# Nanobody substitutions at a strand-and-loop site on a DUF1653 protein

Covering nonpolar side chains without stranding the charged groups beside them was the problem posed by this site, a patch of strands and loops on a DUF1653 domain-containing protein from Katanobacteria. All structures and binding effects were model predictions, untested by experiment.

Target: MSHTSQEELQSRIHDACQRVDVSATYFHYKDIDRLKPYKIVSIALDEATEEVCVVYQAQYGERLTWIRTVQDFCSNVEVENVELARFSR

Starting nanobody: QVQLVESGGGLVQAGGSLRLSCAVSGRISGIFFLGWFRQAPGKEREFVATILSINDRTLYADSVKGRFTISRDTAKNMVFLQMNSLKIEDTALYYCAVKIGISKRSYNDPEAYNYWGQGTQVTVSS

Computed backbone of the complex, before any changes:
Amino acid sequence: MSHTSQEELQSRIHDACQRVDVSATYFHYKDIDRLKPYKIVSIALDEATEEVCVVYQAQYGERLTWIRTVQDFCSNVEVENVELARFSR
Amino acid sequence: QVQLVESGGGLVQAGGSLRLSCAVSGRISGIFFLGWFRQAPGKEREFVATILSINDRTLYADSVKGRFTISRDTAKNMVFLQMNSLKIEDTALYYCAVKIGISKRSYNDPEAYNYWGQGTQVTVSS
Repeated sequence: MSHTSQEELQSRIHDACQRVDVSATYFHYKDIDRLKPYKIVSIALDEATEEVCVVYQAQYGERLTWIRTVQDFCSNVEVENVELARFSR
Repeated sequence: QVQLVESGGGLVQAGGSLRLSCAVSGRISGIFFLGWFRQAPGKEREFVATILSINDRTLYADSVKGRFTISRDTAKNMVFLQMNSLKIEDTALYYCAVKIGISKRSYNDPEAYNYWGQGTQVTVSS
């Protein structure tokens, strides 16, 4: 049986930072005109699941802060038989 | 709301080239695809090529892959179709079309597209 060391958890965070540019502005695929930018607030671990998550904040409207796993944030979606990134910079 | 005007059609020998242009004007907010379709007499309107506005990814009908190139000039609101190695079966009325928003239809379905030009005739002779 294994447990997750701080070293392994840090490794997972570093891997996530290779997939998510924490300095970049991102847009959701439904935002066709790219009028709804998101900034990355942090990469964080979910305490219960130990999954790596992206914390991101809308730079529009009420400036809500959102969370998704890195896997979900970086996933692709199929739209009208075209595969698109869920979020893109 | 969106107006489309095609130009550049004409008569060309097989193996030749033509470049079609489409001027896009009016409200251009929300354009998801900008594309080209064609229709030969007695046939249904057929997908040729489209470009995704968000990242300029291009998609082509298999019959034109490697011969046709779609491109755009965003500053001038122009869409282009470079047609090389033309064949007699490319003879058709070519339409520019734009799709507003996201739907459940596919990029190659003419019913997915909201606005259409009047078309420009391309005739390929032997």

Residues were numbered sequentially along each chain, rather than by an antibody scheme. Each step made substitutions in the template, the best nanobody so far, and was compared with it.

## The target's I32 loop

Step 1 introduced G101R in CDR3, where glycine had grazed target I32 and E80. Predicted affinity was lower, and the template was kept. No reliable pose emerged, suggesting that arginine was too bulky or that the loop needed glycine's flexibility.

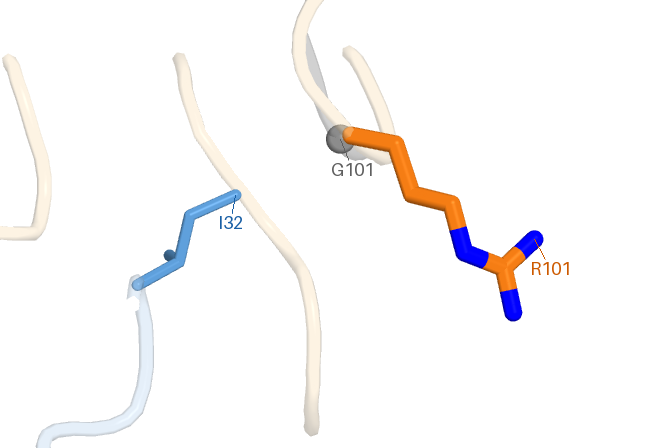
G101R beside target I32, with the old side chain gray, the new one orange and target residues blue. These views use one predicted model apiece and draw its polar contacts as dashes; the description keeps to bonds found in a majority of the models.

Step 2 combined I54M/R57K/I102F. In CDR2, I54 had brushed target Y29 and R34, and R57 had hydrogen-bonded to the E83 backbone; I102 in CDR3 had packed against target Y29, K30, I32 and V79. Predicted affinity was higher, making this the template. M54 settled against target Y29 and I32, K57 lay on V82, and F102 kept isoleucine's partners. Fuller nonpolar coverage may have helped, although no substitution could be credited individually.

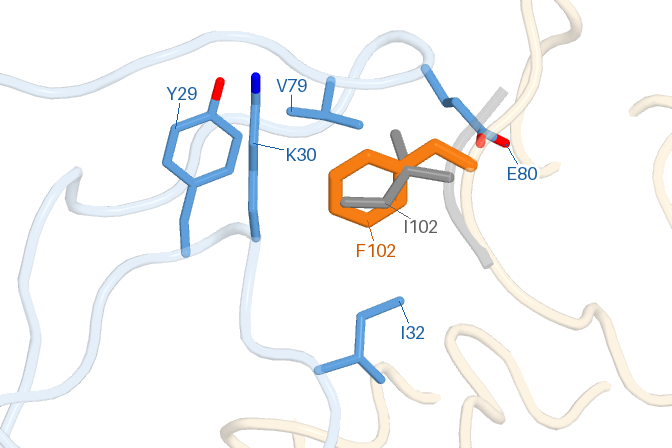
I102F among target Y29, K30, I32, V79 and E80.

Step 3 tested I31L/N55V/G101R, one in each CDR. The original contacts were all marginal: I31 with target I32 and D33, N55 with L84, and G101 with I32 and E80. Predicted affinity fell sharply, and the variant was dropped. Its pose was uncertain; R101 was a plausible contributor, given step 1.

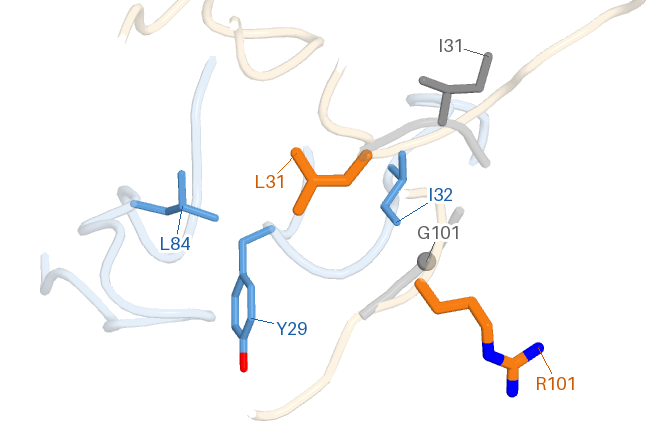
I31L/G101R laid onto the template's pose, near target Y29, I32 and L84.

## CDR1 and the target's V79–L84 segment

Step 4 made F32Y/F33L in CDR1. Binder F32 had rested on target I32, V79, E80 and L84, and binder F33 on E80 and V82. Predicted affinity was much lower, so the template stood. Without a dependable pose, the effects of adding a hydroxyl and removing a ring could not be separated.

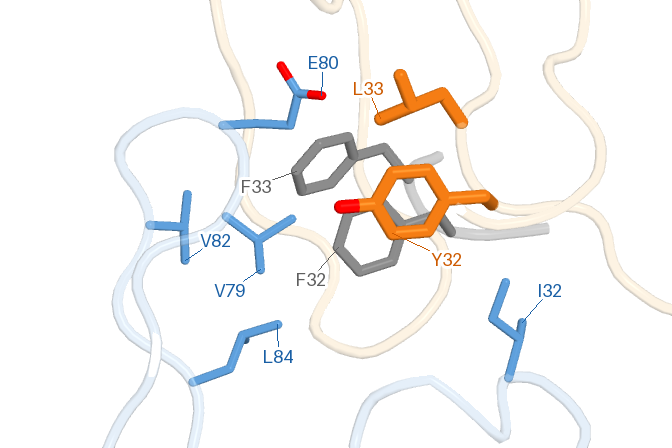
F32Y/F33L with target I32, V79, E80, V82 and L84.

Step 5 paired the same ring change with one in CDR3, as F32Y/S103D. S103 had made a backbone hydrogen bond to target E80. A large drop in predicted affinity left the template in place. The complex could not be modelled confidently, and either the hydroxyl or the new charge might have contributed.

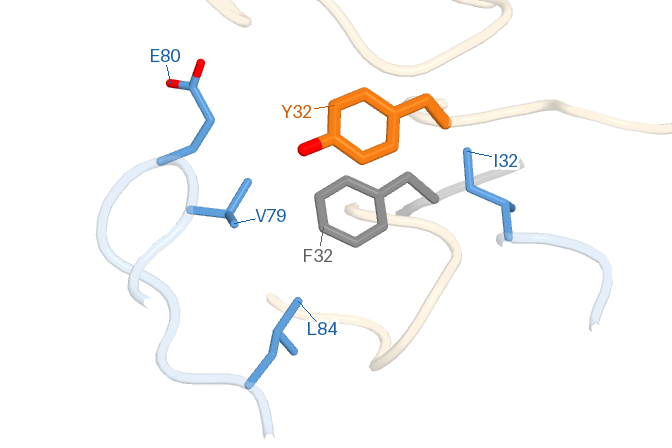
F32Y near target I32, V79, E80 and L84.

Step 6 isolated F32Y, at the ring seated among target I32, V79, E80 and L84. Predicted affinity was lower, and phenylalanine stayed. Tyrosine alone was enough to make the pose uncertain, perhaps because its hydroxyl lacked room or a polar partner in these largely nonpolar surroundings.

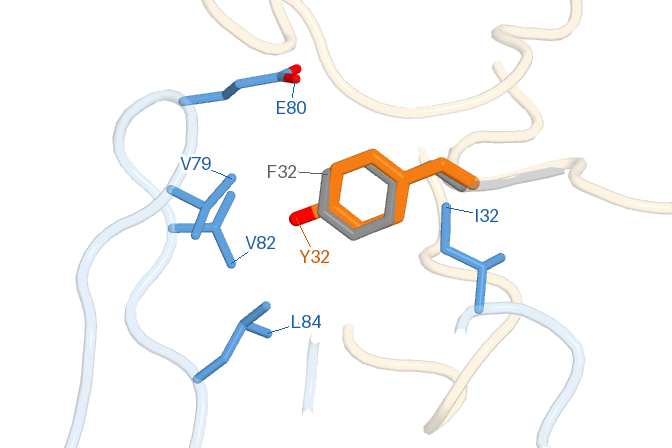
F32Y alongside target I32, V79, E80, V82 and L84.

## The target's L84 strand and E80 loop

Step 7 introduced N55Q/S103D, replacing an asparagine that skimmed target L84 and the serine bonded to E80. Predicted affinity was essentially unchanged, and the template was retained. Q55 reached target L84, A85 and S88 and hydrogen-bonded to the A85 backbone. D103 kept the backbone bond but brought negative charge near E80. Binder F32 lost target I32 and binder F102 lost target Y29, so gains and losses may have cancelled.

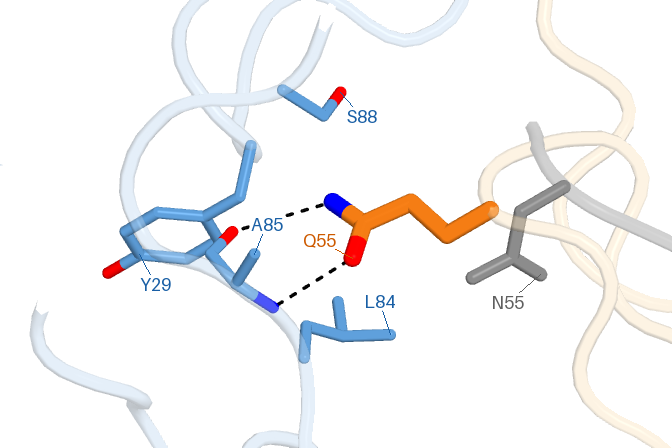
N55Q with target Y29, L84, A85 and S88.

In step 8, I28L/G101P changed a CDR1 residue at the fringe of target D33 and the glycine near target I32 and E80. The variant had far lower predicted affinity and was discarded. No trustworthy pose was found; proline may have forbidden a backbone shape that glycine allowed, though L28 was not tested alone.

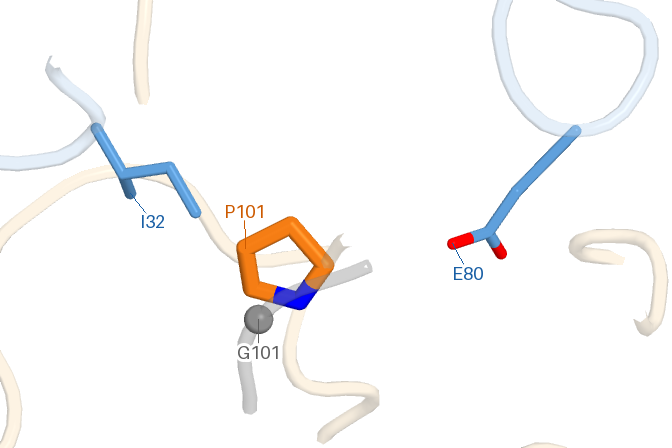
G101P laid onto the template's pose, beside target I32 and E80.

Step 9 made G101L/S103H, where glycine had lightly met target I32 and E80 and serine had bonded to E80. Again predicted affinity was much lower, and neither substitution was kept. The pose was unresolved. Every variant lacking G101 had now fared poorly, consistent with a need for a minimal, flexible residue there.

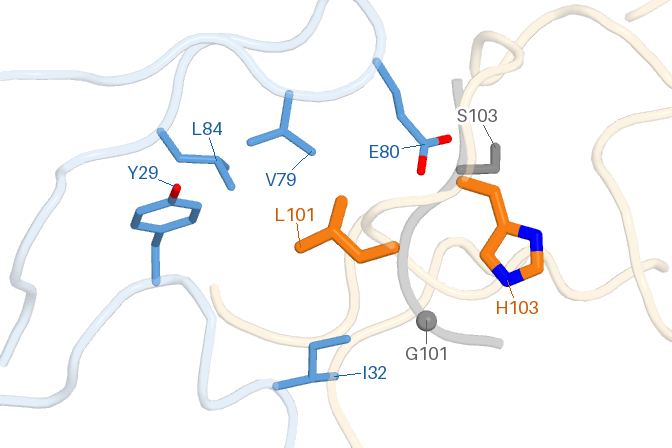
G101L/S103H laid onto the template's pose, near target Y29, I32, V79, E80 and L84.

Step 10 tested F33L/S103G, exchanging the ring on target E80 and V82 and the serine bonded to E80. Predicted affinity rose, and the variant became the template. L33 only grazed E80, while G103 preserved the backbone bond, which needed no side chain. Packing was lost between binder F32 and target I32, binder L52 and target L84, and binder K57 and target V82, so the contacts did not explain the gain.

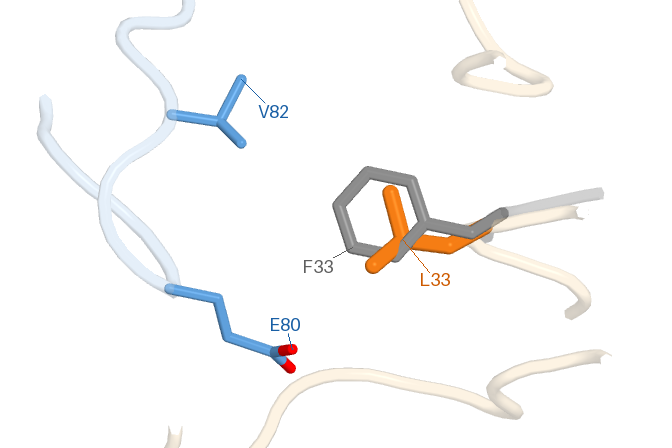
F33L next to target E80 and V82.

Step 11 applied N55Q alone, at the CDR2 asparagine that scarcely reached target L84. Higher predicted affinity carried it into the template. Q55 again lay along target L84, A85 and S88 and bonded to the A85 backbone, although binder F32 lost its packing on E80. Glutamine's extra methylene probably brought its amide within reach of the strand.

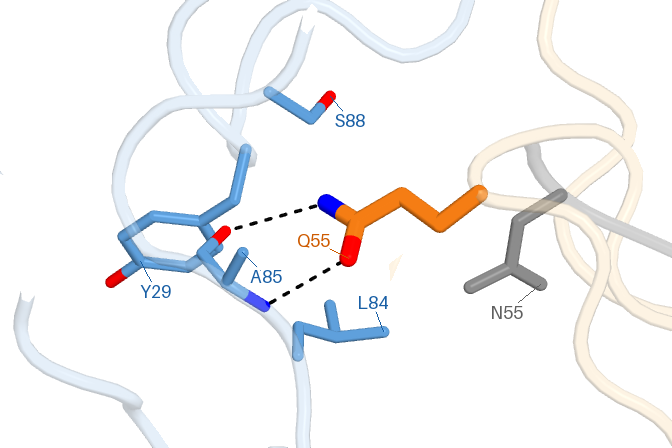
N55Q beside target Y29, L84, A85 and S88.

## Around target E80 and V82

Step 12 combined L52I/Y107L. L52 in CDR2 had packed on target V82; Y107 in CDR3 had covered N81 and V82 and shared a backbone-to-backbone hydrogen bond with E80. Predicted affinity declined, and the template held. I52 added target L84 and binder M54 bonded through backbone to R34, but L107 kept only V82. Binder F32 also left L84, and binder K99 lost its packing and salt bridge with E80. Weaker anchoring of CDR3 was a possible cause.

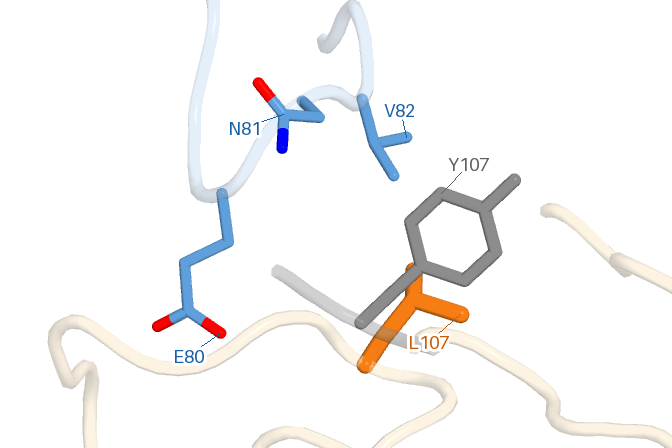
Y107L with target E80, N81 and V82.

Step 13 introduced L33N/R105K, in CDR1 and CDR3, at residues that had only brushed target E80. Predicted affinity was far lower, and the pair was set aside. No credible pose was available to explain the loss; such peripheral residues may have supported the binder's own loops.

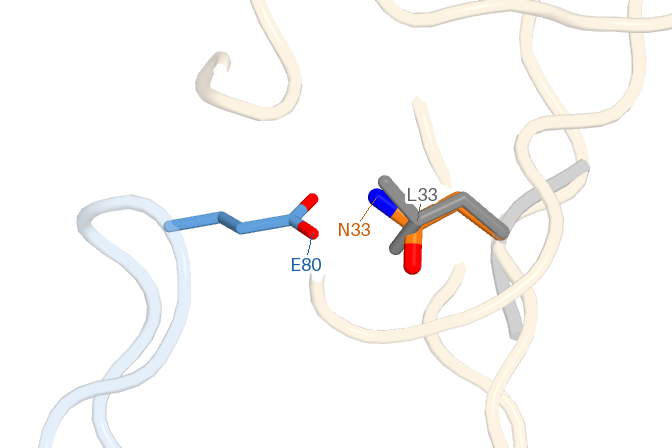
L33N laid onto the template's pose, near target E80.

Step 14 made L33R, at the same leucine bordering target E80. The result was lower predicted affinity, and leucine remained. R33 formed a salt bridge with E80 and binder F32 regained packing there, while binder K99 lost its own packing on that residue. The new ion pair may not have repaid the cost of desolvating arginine near K99.

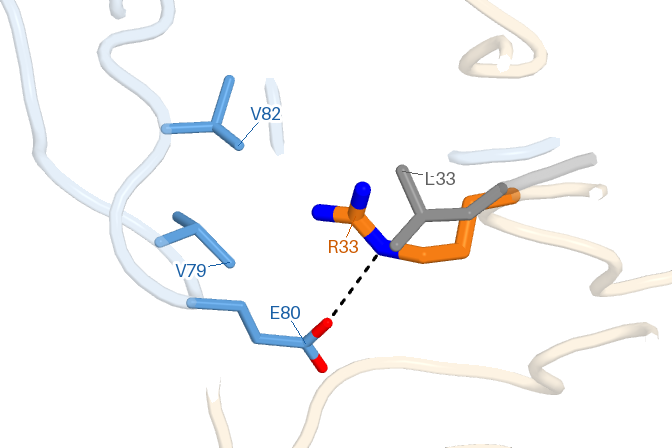
L33R near target V79, E80 and V82.

Step 15 restored starting residues with K57R/F102I/G103S. K57 had by then bonded to the target's E83 backbone, F102 had covered target Y29, K30, I32 and V79, and G103 had bonded to E80. Predicted affinity went down, leaving the template unchanged. Both hydrogen bonds survived, and binder F32 and L52 recovered some packing, but I102 touched only target I32 and V79. The ring's broader coverage may have mattered, though it was not isolated.

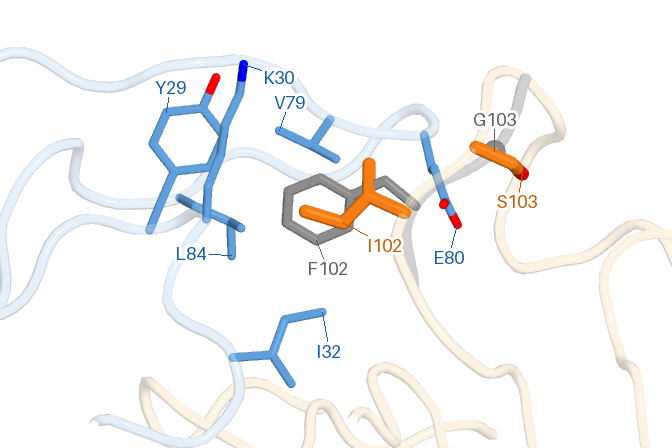
F102I/G103S among target Y29, K30, I32, V79, E80 and L84.

Step 16 tested L52V/G103D, changing the leucine on target V82 and the glycine bonded to E80. Predicted affinity was higher, and both were adopted. V52 packed on target L84 instead, binder M54 gained packing and a backbone bond with R34, and binder K57 packed on E83. D103 kept its backbone bond despite the like charge of E80. Binder K99, F102 and S106 lost packing on target E80, Y29 and N81, respectively. A resettled CDR2 may have outweighed these costs.

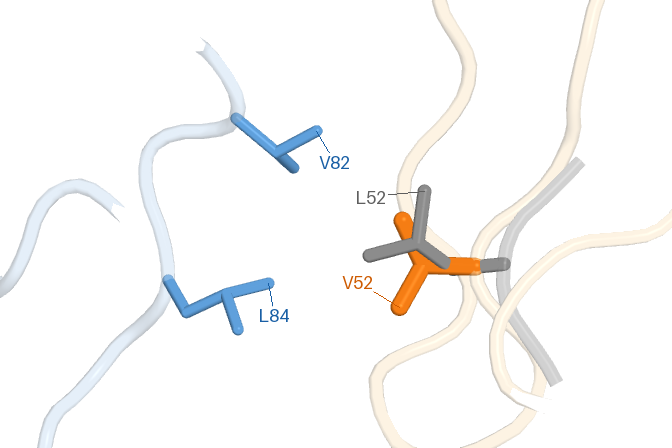
L52V beside target V82 and L84.

## The interface as a whole

The step 16 design was the best overall, with a confidently modelled interface and far higher predicted affinity than the start. It carried F33L/L52V/I54M/N55Q/R57K/I102F/S103D.

Final nanobody: QVQLVESGGGLVQAGGSLRLSCAVSGRISGIFLLGWFRQAPGKEREFVATIVSMQDKTLYADSVKGRFTISRDTAKNMVFLQMNSLKIEDTALYYCAVKIGFDKRSYNDPEAYNYWGQGTQVTVSS

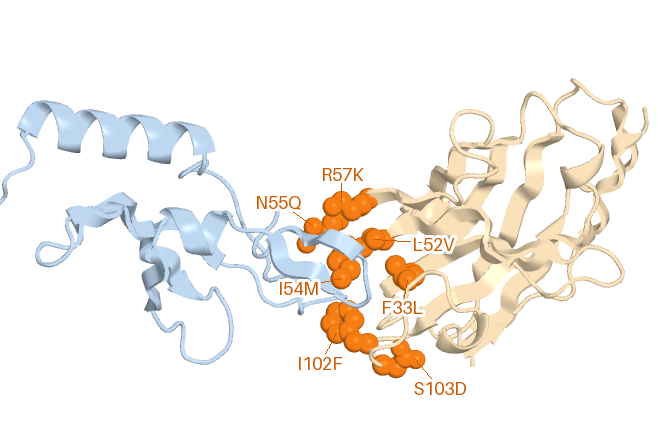
The final complex, with the target pale blue, the binder pale orange and side chains differing from the start as orange spheres.

The predictions favored nonpolar cover for target I32, V79, V82 and L84, supplied by binder F32, V52, M54, L59, F102 and Y107. They also favored glutamine at binder 55, long enough to reach the target's A85 backbone, alongside K57 bonded to the E83 backbone. Target E80 anchored CDR3 through a salt bridge with binder K99 and backbone hydrogen bonds from binder 103, 104 and 107. Position 103 accepted serine, glycine or aspartate, suggesting that its backbone mattered most.

On the binder, the predictions argued against tyrosine at 32, arginine at 33 and, less cleanly, replacing Y107 or putting asparagine at 33. They favored keeping glycine at 101, since every variant with a larger residue there had lower predicted affinity.